User: The surface in question is a patch of strands and neighboring loops on a PilZ domain-containing protein from Planctomycetota, covered by a nanobody.

Target: MTTHDETVHGTGFISSTLSISGGSPLDGSATLFQLDGERFGEMHSLVELAISDQALEGRTAAPLSAGAAVSLGFEAPGTPARHGEVVKCDPCGEGWRIGIRLADAA

Starting nanobody: DVQLVESGGGVVQPGGSLRLSCVASGYTSSIYVMGWYRQAPGKEREKVAHIRRRGRISYADSAKGRFTISRDESKNTVYLQMNSLRPEDTAAYYCRAFDIVLFAQYWGQGTLVTVSS

Co-folded model of the target and the binder:
Amino acid sequence: MTTHDETVHGTGFISSTLSISGGSPLDGSATLFQLDGERFGEMHSLVELAISDQALEGRTAAPLSAGAAVSLGFEAPGTPARHGEVVKCDPCGEGWRIGIRLADAA
Amino acid sequence: DVQLVESGGGVVQPGGSLRLSCVASGYTSSIYVMGWYRQAPGKEREKVAHIRRRGRISYADSAKGRFTISRDESKNTVYLQMNSLRPEDTAAYYCRAFDIVLFAQYWGQGTLVTVSS
């Protein structure tokens, strides 16, 4: 039997197309706030987080539009808010796997 | 902290115009987007329009073609120009802002618009 992760360490979760290279799991959830568009002001919970300086991956119950500008607040203490753009939204079980390109941290 | 103060509401006849203003004061340097919501008696609050940094604008279907959102050069004031007003536009109009650094939202106290003959 081959070991679980030798194909891709981060992709052992869901899909390699949603994995962020070099990302680390982040405990807790995030709250996503939609910053523009017709869905401005919608808030969504993201779980199963993986984050790097440039990207965030997580799972939501509802789909998000690619290209949406978003802000993220994190449950984990000491984790500053980030903002960015949704770049992937793929079905994942009963929900959706979301990839977000992050802007530089403040 | 941020405070939002709306003004410009009032009573106007159908077909008339009003311009609402929302002035943001306090620590406003990380306010990313500002916009307008409204709530008519007995209805839920609904989005009207918003404008974010670099001028990207969005309108609700009910506002398209009649309302224009704009921002003062100072970036601390947002306007809603409302033309061709109808009785169904009667509502309290609220300013909303979102701070992208603090992950915080703010609401104004509202300004009343009444469209009636």

What is that patch like?

Advisor: The target's strands present Thr31, Phe33, Ser71, Leu72, Gly73 and His83, while a loop carries hydrophobic Leu35 and Phe40 with acidic Asp36 and Glu38 between them. Nanobody numbering is sequential. The structures are models, so every effect on binding is a prediction. Mutations are always in the nanobody, and each mutant is compared with the reference, the best design so far.

User: What does His50Trp + Arg52Asn do?

Advisor: It is computed to be unfavorable. In CDR2, His50 lies against the target's Asp36, Gly37 and Phe40 and hydrogen-bonds to Gly37's backbone, while Arg52 forms a salt bridge with Asp36. Trp50 keeps only Phe40, Asn52 just grazes the loop, and the framework's Tyr37 loses Phe40. Losing both polar links in this setting may be the cost.

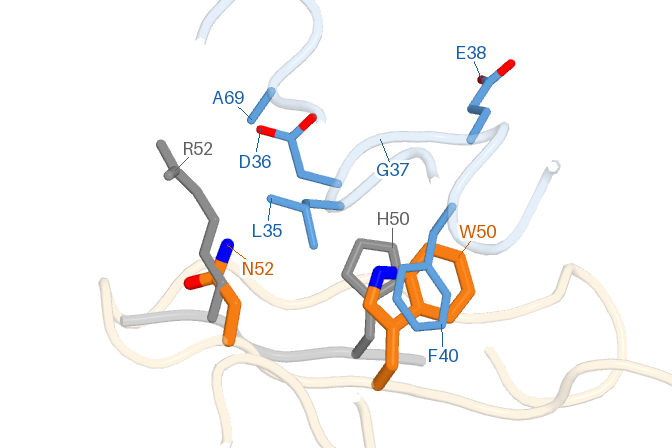
His50Trp + Arg52Asn near the target's Asp36, Gly37 and Phe40, with old side chains gray, new ones orange and target residues blue. These views use one predicted model apiece and draw its polar contacts as dashes; a bond that most other predictions lack is treated as absent in the text.

User: And Ser58Arg + Phe98Tyr?

Advisor: This pair is computed to be strongly unfavorable. Ser58 in CDR2 sits against the target's Gly37, and Phe98 in CDR3 against Phe33, Leu35 and Ser71. Either enlargement could crowd its site, but the mutant has no reliable placement to show this.

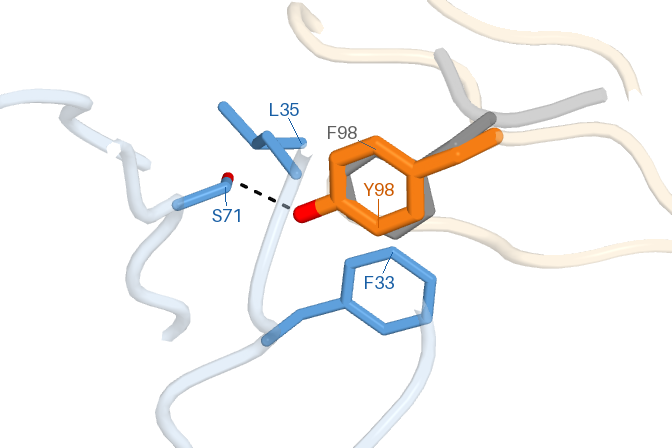
Phe98Tyr beside the target's Phe33, Leu35 and Ser71.

User: What about Arg52Leu + Ser58Asn + Phe98Leu + Ile100Leu?

Advisor: The set is computed to be strongly unfavorable, with no dependable pose. It removes the charge facing the target's Asp36 and the ring against Phe33, and reshapes contacts with Gly37 and His83. Their separate effects are unknown.

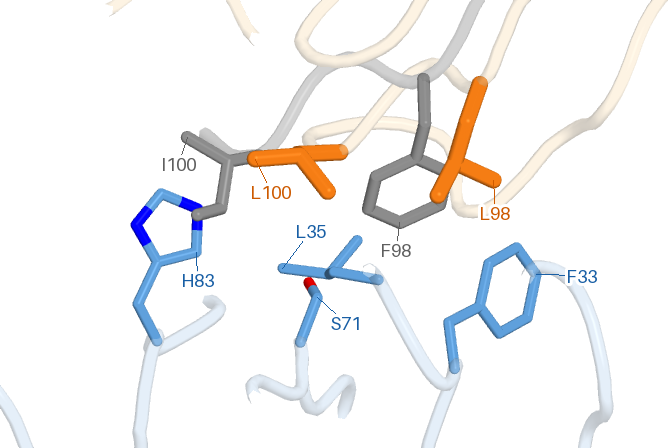
Phe98Leu + Ile100Leu near the target's Phe33, Leu35, Ser71 and His83.

User: How does Ile100Val + Phe103Trp fare?

Advisor: It is computed to be about neutral, so the reference stays. In CDR3, Val100 keeps the target's His83 and adds Leu35. Trp103 retains Phe103's contacts with Thr31, Ser71, Leu72 and Gly73, gives up Phe33, and gains Ala81 and a hydrogen bond to Ser71's backbone. The site apparently has room for a larger ring.

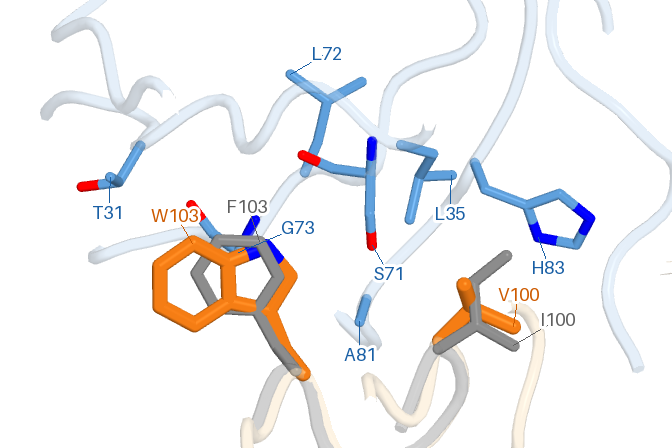
Ile100Val + Phe103Trp among the target's Thr31, Leu35, Ser71, Gly73 and His83.

User: And Tyr32Asn + Val101Thr?

Advisor: These are computed to be unfavorable, and the pose is uncertain. Tyr32 in CDR1 rests on the target's Leu35, whereas Val101 only brushes Ala81. A small polar residue plausibly covers leucine less well than a ring.

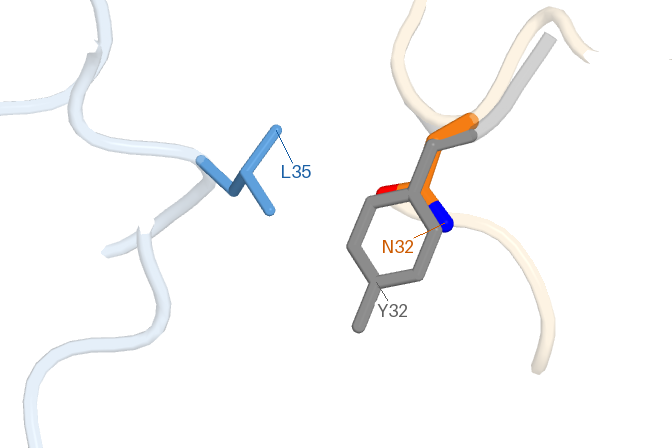
Tyr32Asn beside the target's Leu35.

User: What happens with Arg56Lys + Ser58Asn + Phe98Ile + Gln105Asp?

Advisor: The combination is computed to be unfavorable. It alters a salt bridge to the target's Asp36, the Gly37 contact, the ring against Phe33 and a marginal contact near Met43. Lysine keeps the charge, but without a trustworthy pose the bridge's fate is unclear.

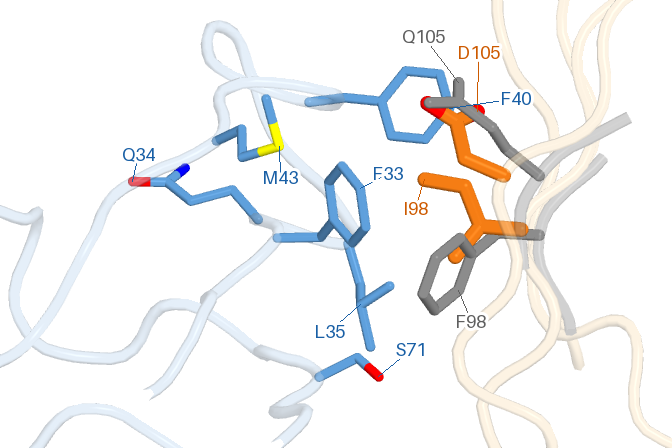
Phe98Ile + Gln105Asp near the target's Phe33, Leu35, Met43 and Ser71.

User: And His50Phe + Arg52Leu + Ser58Pro + Phe103Trp?

Advisor: Together they are computed to be strongly unfavorable, with no settled pose. Trp103 is tolerated alongside Val100, so suspicion falls on CDR2, where nonpolar side chains replace polar ones facing the target's Asp36 and Gly37.

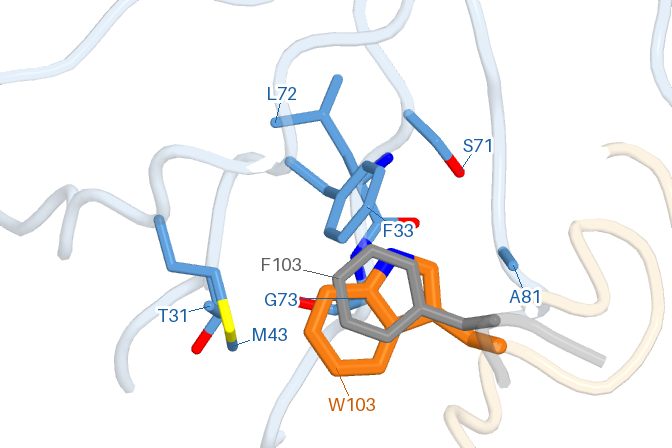
Phe103Trp near the target's Thr31, Phe33, Ser71 and Gly73.

User: What about Tyr32Leu + Arg96Ser?

Advisor: That mutant is computed to be unfavorable. It removes the ring on the target's Leu35 and shortens the CDR3 side chain reaching Phe33. An uncertain pose leaves open which matters more.

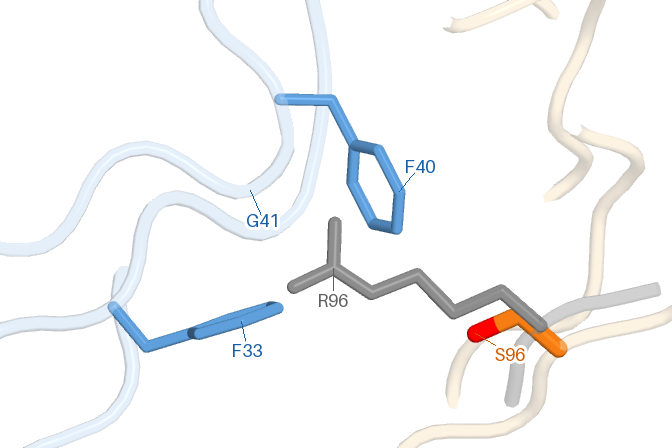
Arg96Ser near the target's Phe33, Phe40 and Gly41.

User: And Val33Ala + Phe103Leu?

Advisor: The pair is computed to be unfavorable and cannot be placed reliably. Val33 in CDR1 touches the target's Phe40, while Phe103 spans the strands. Leucine may cover the shallow surface over Gly73 less well than a flat ring.

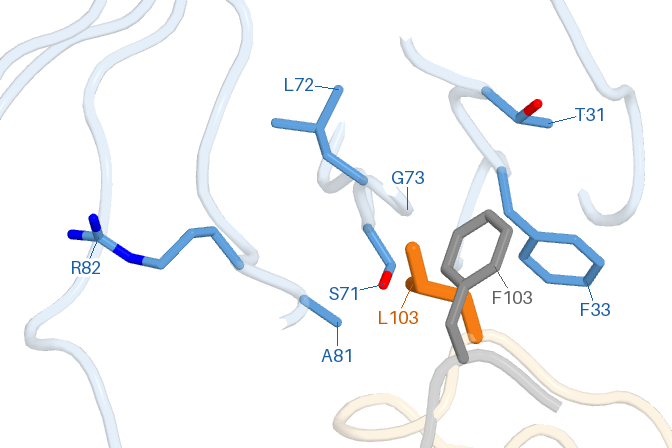
Phe103Leu, laid onto the reference pose, near the target's Thr31, Phe33, Ser71 and Gly73.

User: What does His50Trp + Ile57Thr + Phe98His + Gln105Asp do?

Advisor: It is computed to be favorable and becomes the reference. Trp50 loses the target's Asp36 but keeps Gly37, Phe40 and, this time, the backbone hydrogen bond. His98 preserves the old ring's contacts and adds a hydrogen bond to Ser71. Position 57 makes no steady contact and 105 remains marginal. The new bond may help, though no mutation is isolated.

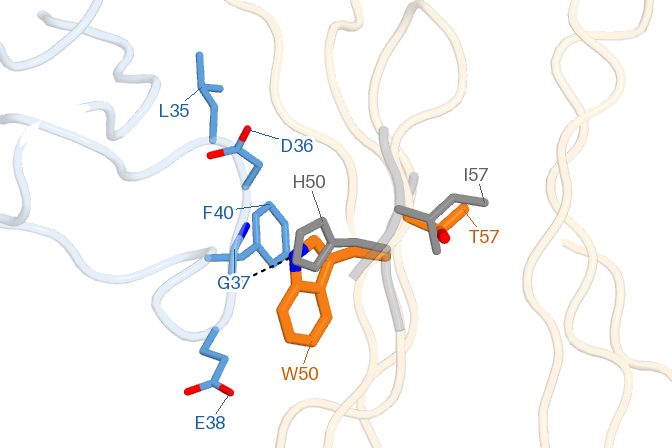
His50Trp + Ile57Thr near the target's Asp36, Gly37 and Phe40.

User: Next, Val33Gly + Trp50Ile + Ile100His + Phe103Asn?

Advisor: This is computed to be strongly unfavorable, without a credible pose. It strips bulk from the target's Phe40 and puts polar groups where hydrophobic ones meet Leu35, His83 and the strands. Lost packing is a likely cause.

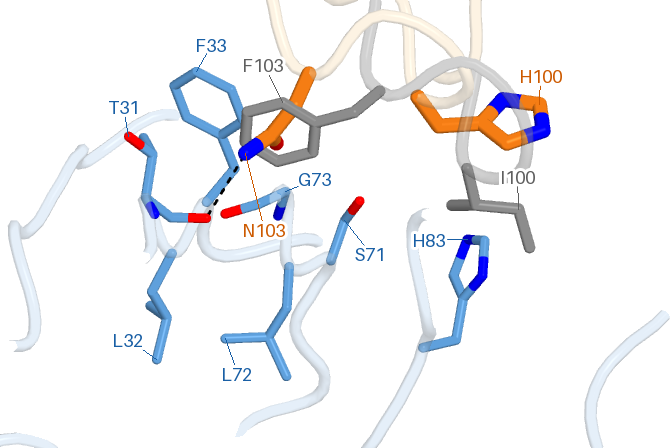
Ile100His + Phe103Asn near the target's Thr31, Phe33, Ser71 and His83.

User: And Arg56Asp + Phe103Ile?

Advisor: These too are computed to be strongly unfavorable, with placement in doubt. Arg56 only grazes the target's Asp36 in this reference, but aspartate could repel it, and isoleucine removes the ring from the strands.

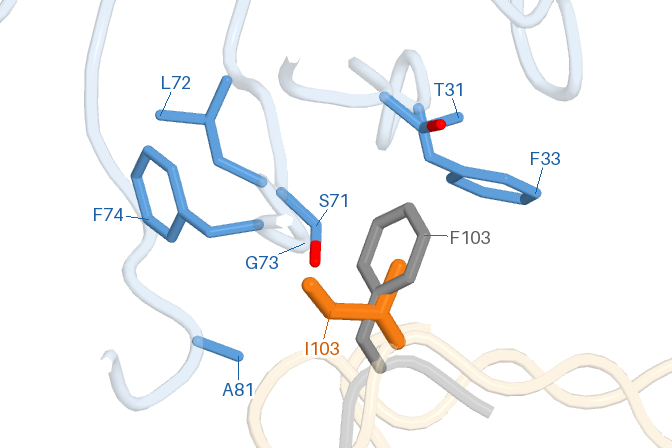
Phe103Ile, laid onto the reference pose, near the target's Thr31, Phe33, Ser71 and Gly73.

User: How about Ile100Ser + Phe103Gln?

Advisor: The change is computed to be strongly unfavorable, and no clear pose emerges. Both residues turn polar, presumably giving up hydrophobic contact with the target's Leu35, His83 and Phe33.

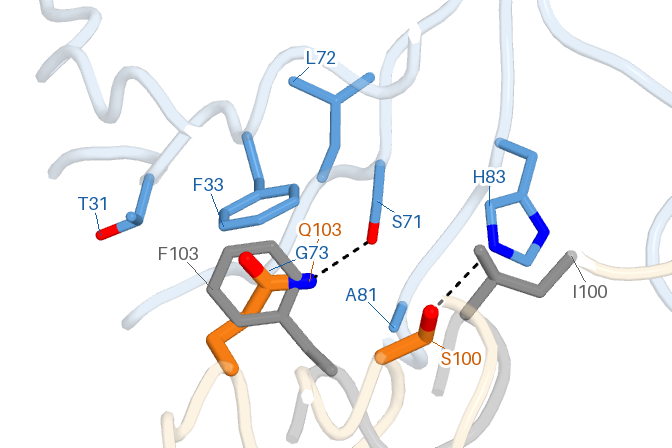
Ile100Ser + Phe103Gln near the target's Thr31, Phe33, Ser71 and His83.

User: And Ser30Gly + Arg52Asn?

Advisor: The pair is computed to be favorable and is carried forward. Position 30 in CDR1 has no steady target contact either way. Asn52 gives up the salt bridge to the target's Asp36, which Trp50 now touches, and the framework's Lys47 loses its hydrogen bond to Phe40's backbone. The contacts do not explain the gain. Since Trp50 with Asn52 is unfavorable in the starting design, context seems to matter.

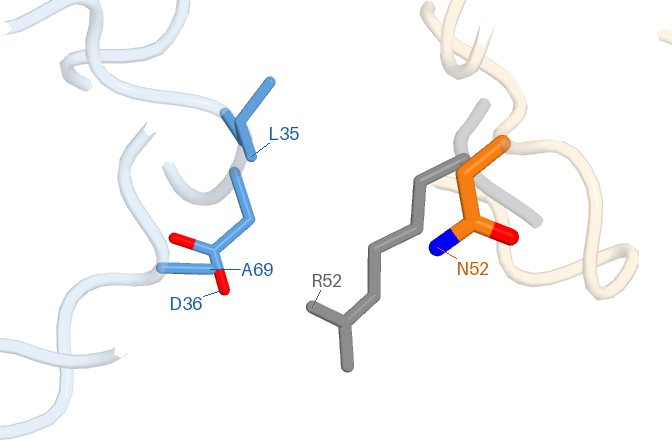
Arg52Asn near the target's Leu35 and Asp36.

User: What about Tyr32Asp + Arg96Ser + Ile100Val + Phe103Tyr?

Advisor: The set is computed to be strongly unfavorable, with an unreliable pose. It replaces the ring on the target's Leu35 with a charge, trims side chains touching Phe33 and His83, and adds a hydroxyl over the strands. Any of these could contribute.

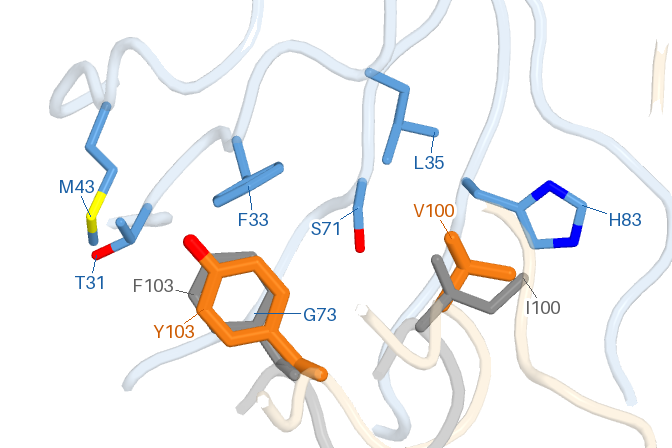
Ile100Val + Phe103Tyr among the target's Thr31, Phe33, Leu35, Ser71 and His83.

User: And Tyr32Asp + Ile100Val + Val101Ile + Asp105Val?

Advisor: This mutant is also computed to be strongly unfavorable and lacks a firm pose. Positions 101 and 105 hardly reach the target, and Val100 is tolerated alongside Trp103, so aspartate facing the target's Leu35 is the likeliest culprit.

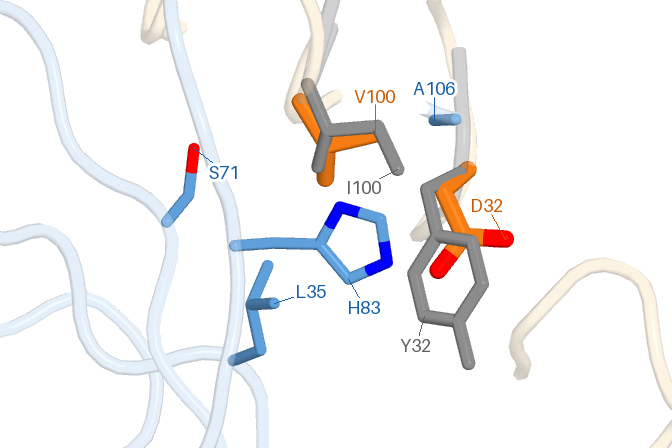
Tyr32Asp + Ile100Val, laid onto the reference pose, near the target's Leu35, Ser71 and His83.

User: What does Val33Ala + Ile100Trp do?

Advisor: It is computed to be favorable and becomes the reference. Trp100 meets the target's Leu35 and His83 as isoleucine does, but with a broader face. Ala33 keeps Phe40 and releases Leu35. Trp50 trades Asp36 for Phe33 and Gly41, Arg96 leaves Phe33, and Lys47 regains its bond to Phe40's backbone. Alanine may give Trp50 room, though the two mutations are not separated.

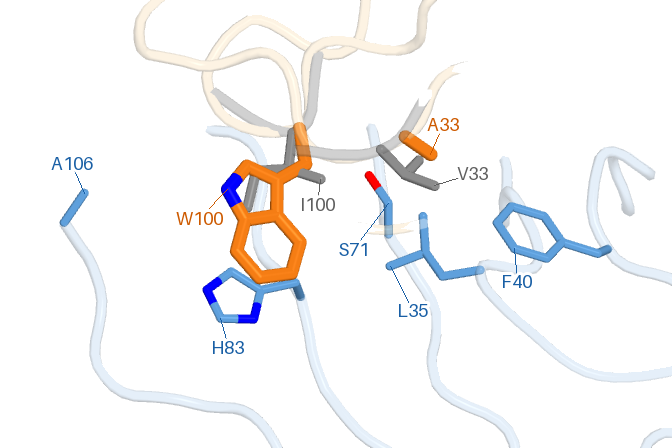
Val33Ala + Ile100Trp near the target's Leu35, Phe40 and His83.

User: Which design is best overall?

Advisor: That last mutant, computed to be far more favorable than the start, with a confidently modeled interface. It carries Ser30Gly + Val33Ala + His50Trp + Arg52Asn + Ile57Thr + Phe98His + Ile100Trp + Gln105Asp.

Final nanobody: DVQLVESGGGVVQPGGSLRLSCVASGYTSGIYAMGWYRQAPGKEREKVAWINRRGRTSYADSAKGRFTISRDESKNTVYLQMNSLRPEDTAAYYCRAHDWVLFADYWGQGTLVTVSS

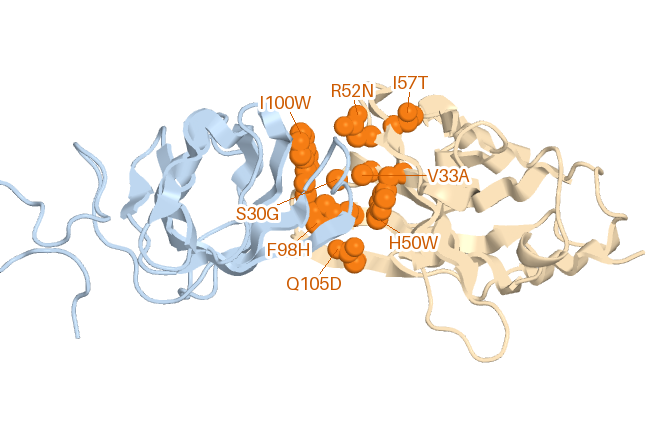
The whole final complex, target pale blue and nanobody pale orange, with side chains that differ from the start as orange spheres.

User: So what does this target want from a binder?

Advisor: The predictions favor rings over its hydrophobic surface: the nanobody's Tyr32 on the target's Leu35, Trp50 on Phe33 and Phe40 with small Ala33 alongside, Trp100 on Leu35 and His83, and Phe103 across the strands. His98 combines a ring against Phe33 with a hydrogen bond to Ser71.

Along the target's loop they favor polar partners. In the final model, the nanobody's Lys47 hydrogen-bonds to the backbone of Glu38 and Phe40, Asn52 to that of Leu35, and Ser58 to that of Gly37, while Arg56 forms a salt bridge with Asp36.

They weigh against losing the ring at nanobody position 32 or 103, polar residues at 100, replacing Ser58, and an acid at 56. These changes all come with other mutations, so each caution is an inference.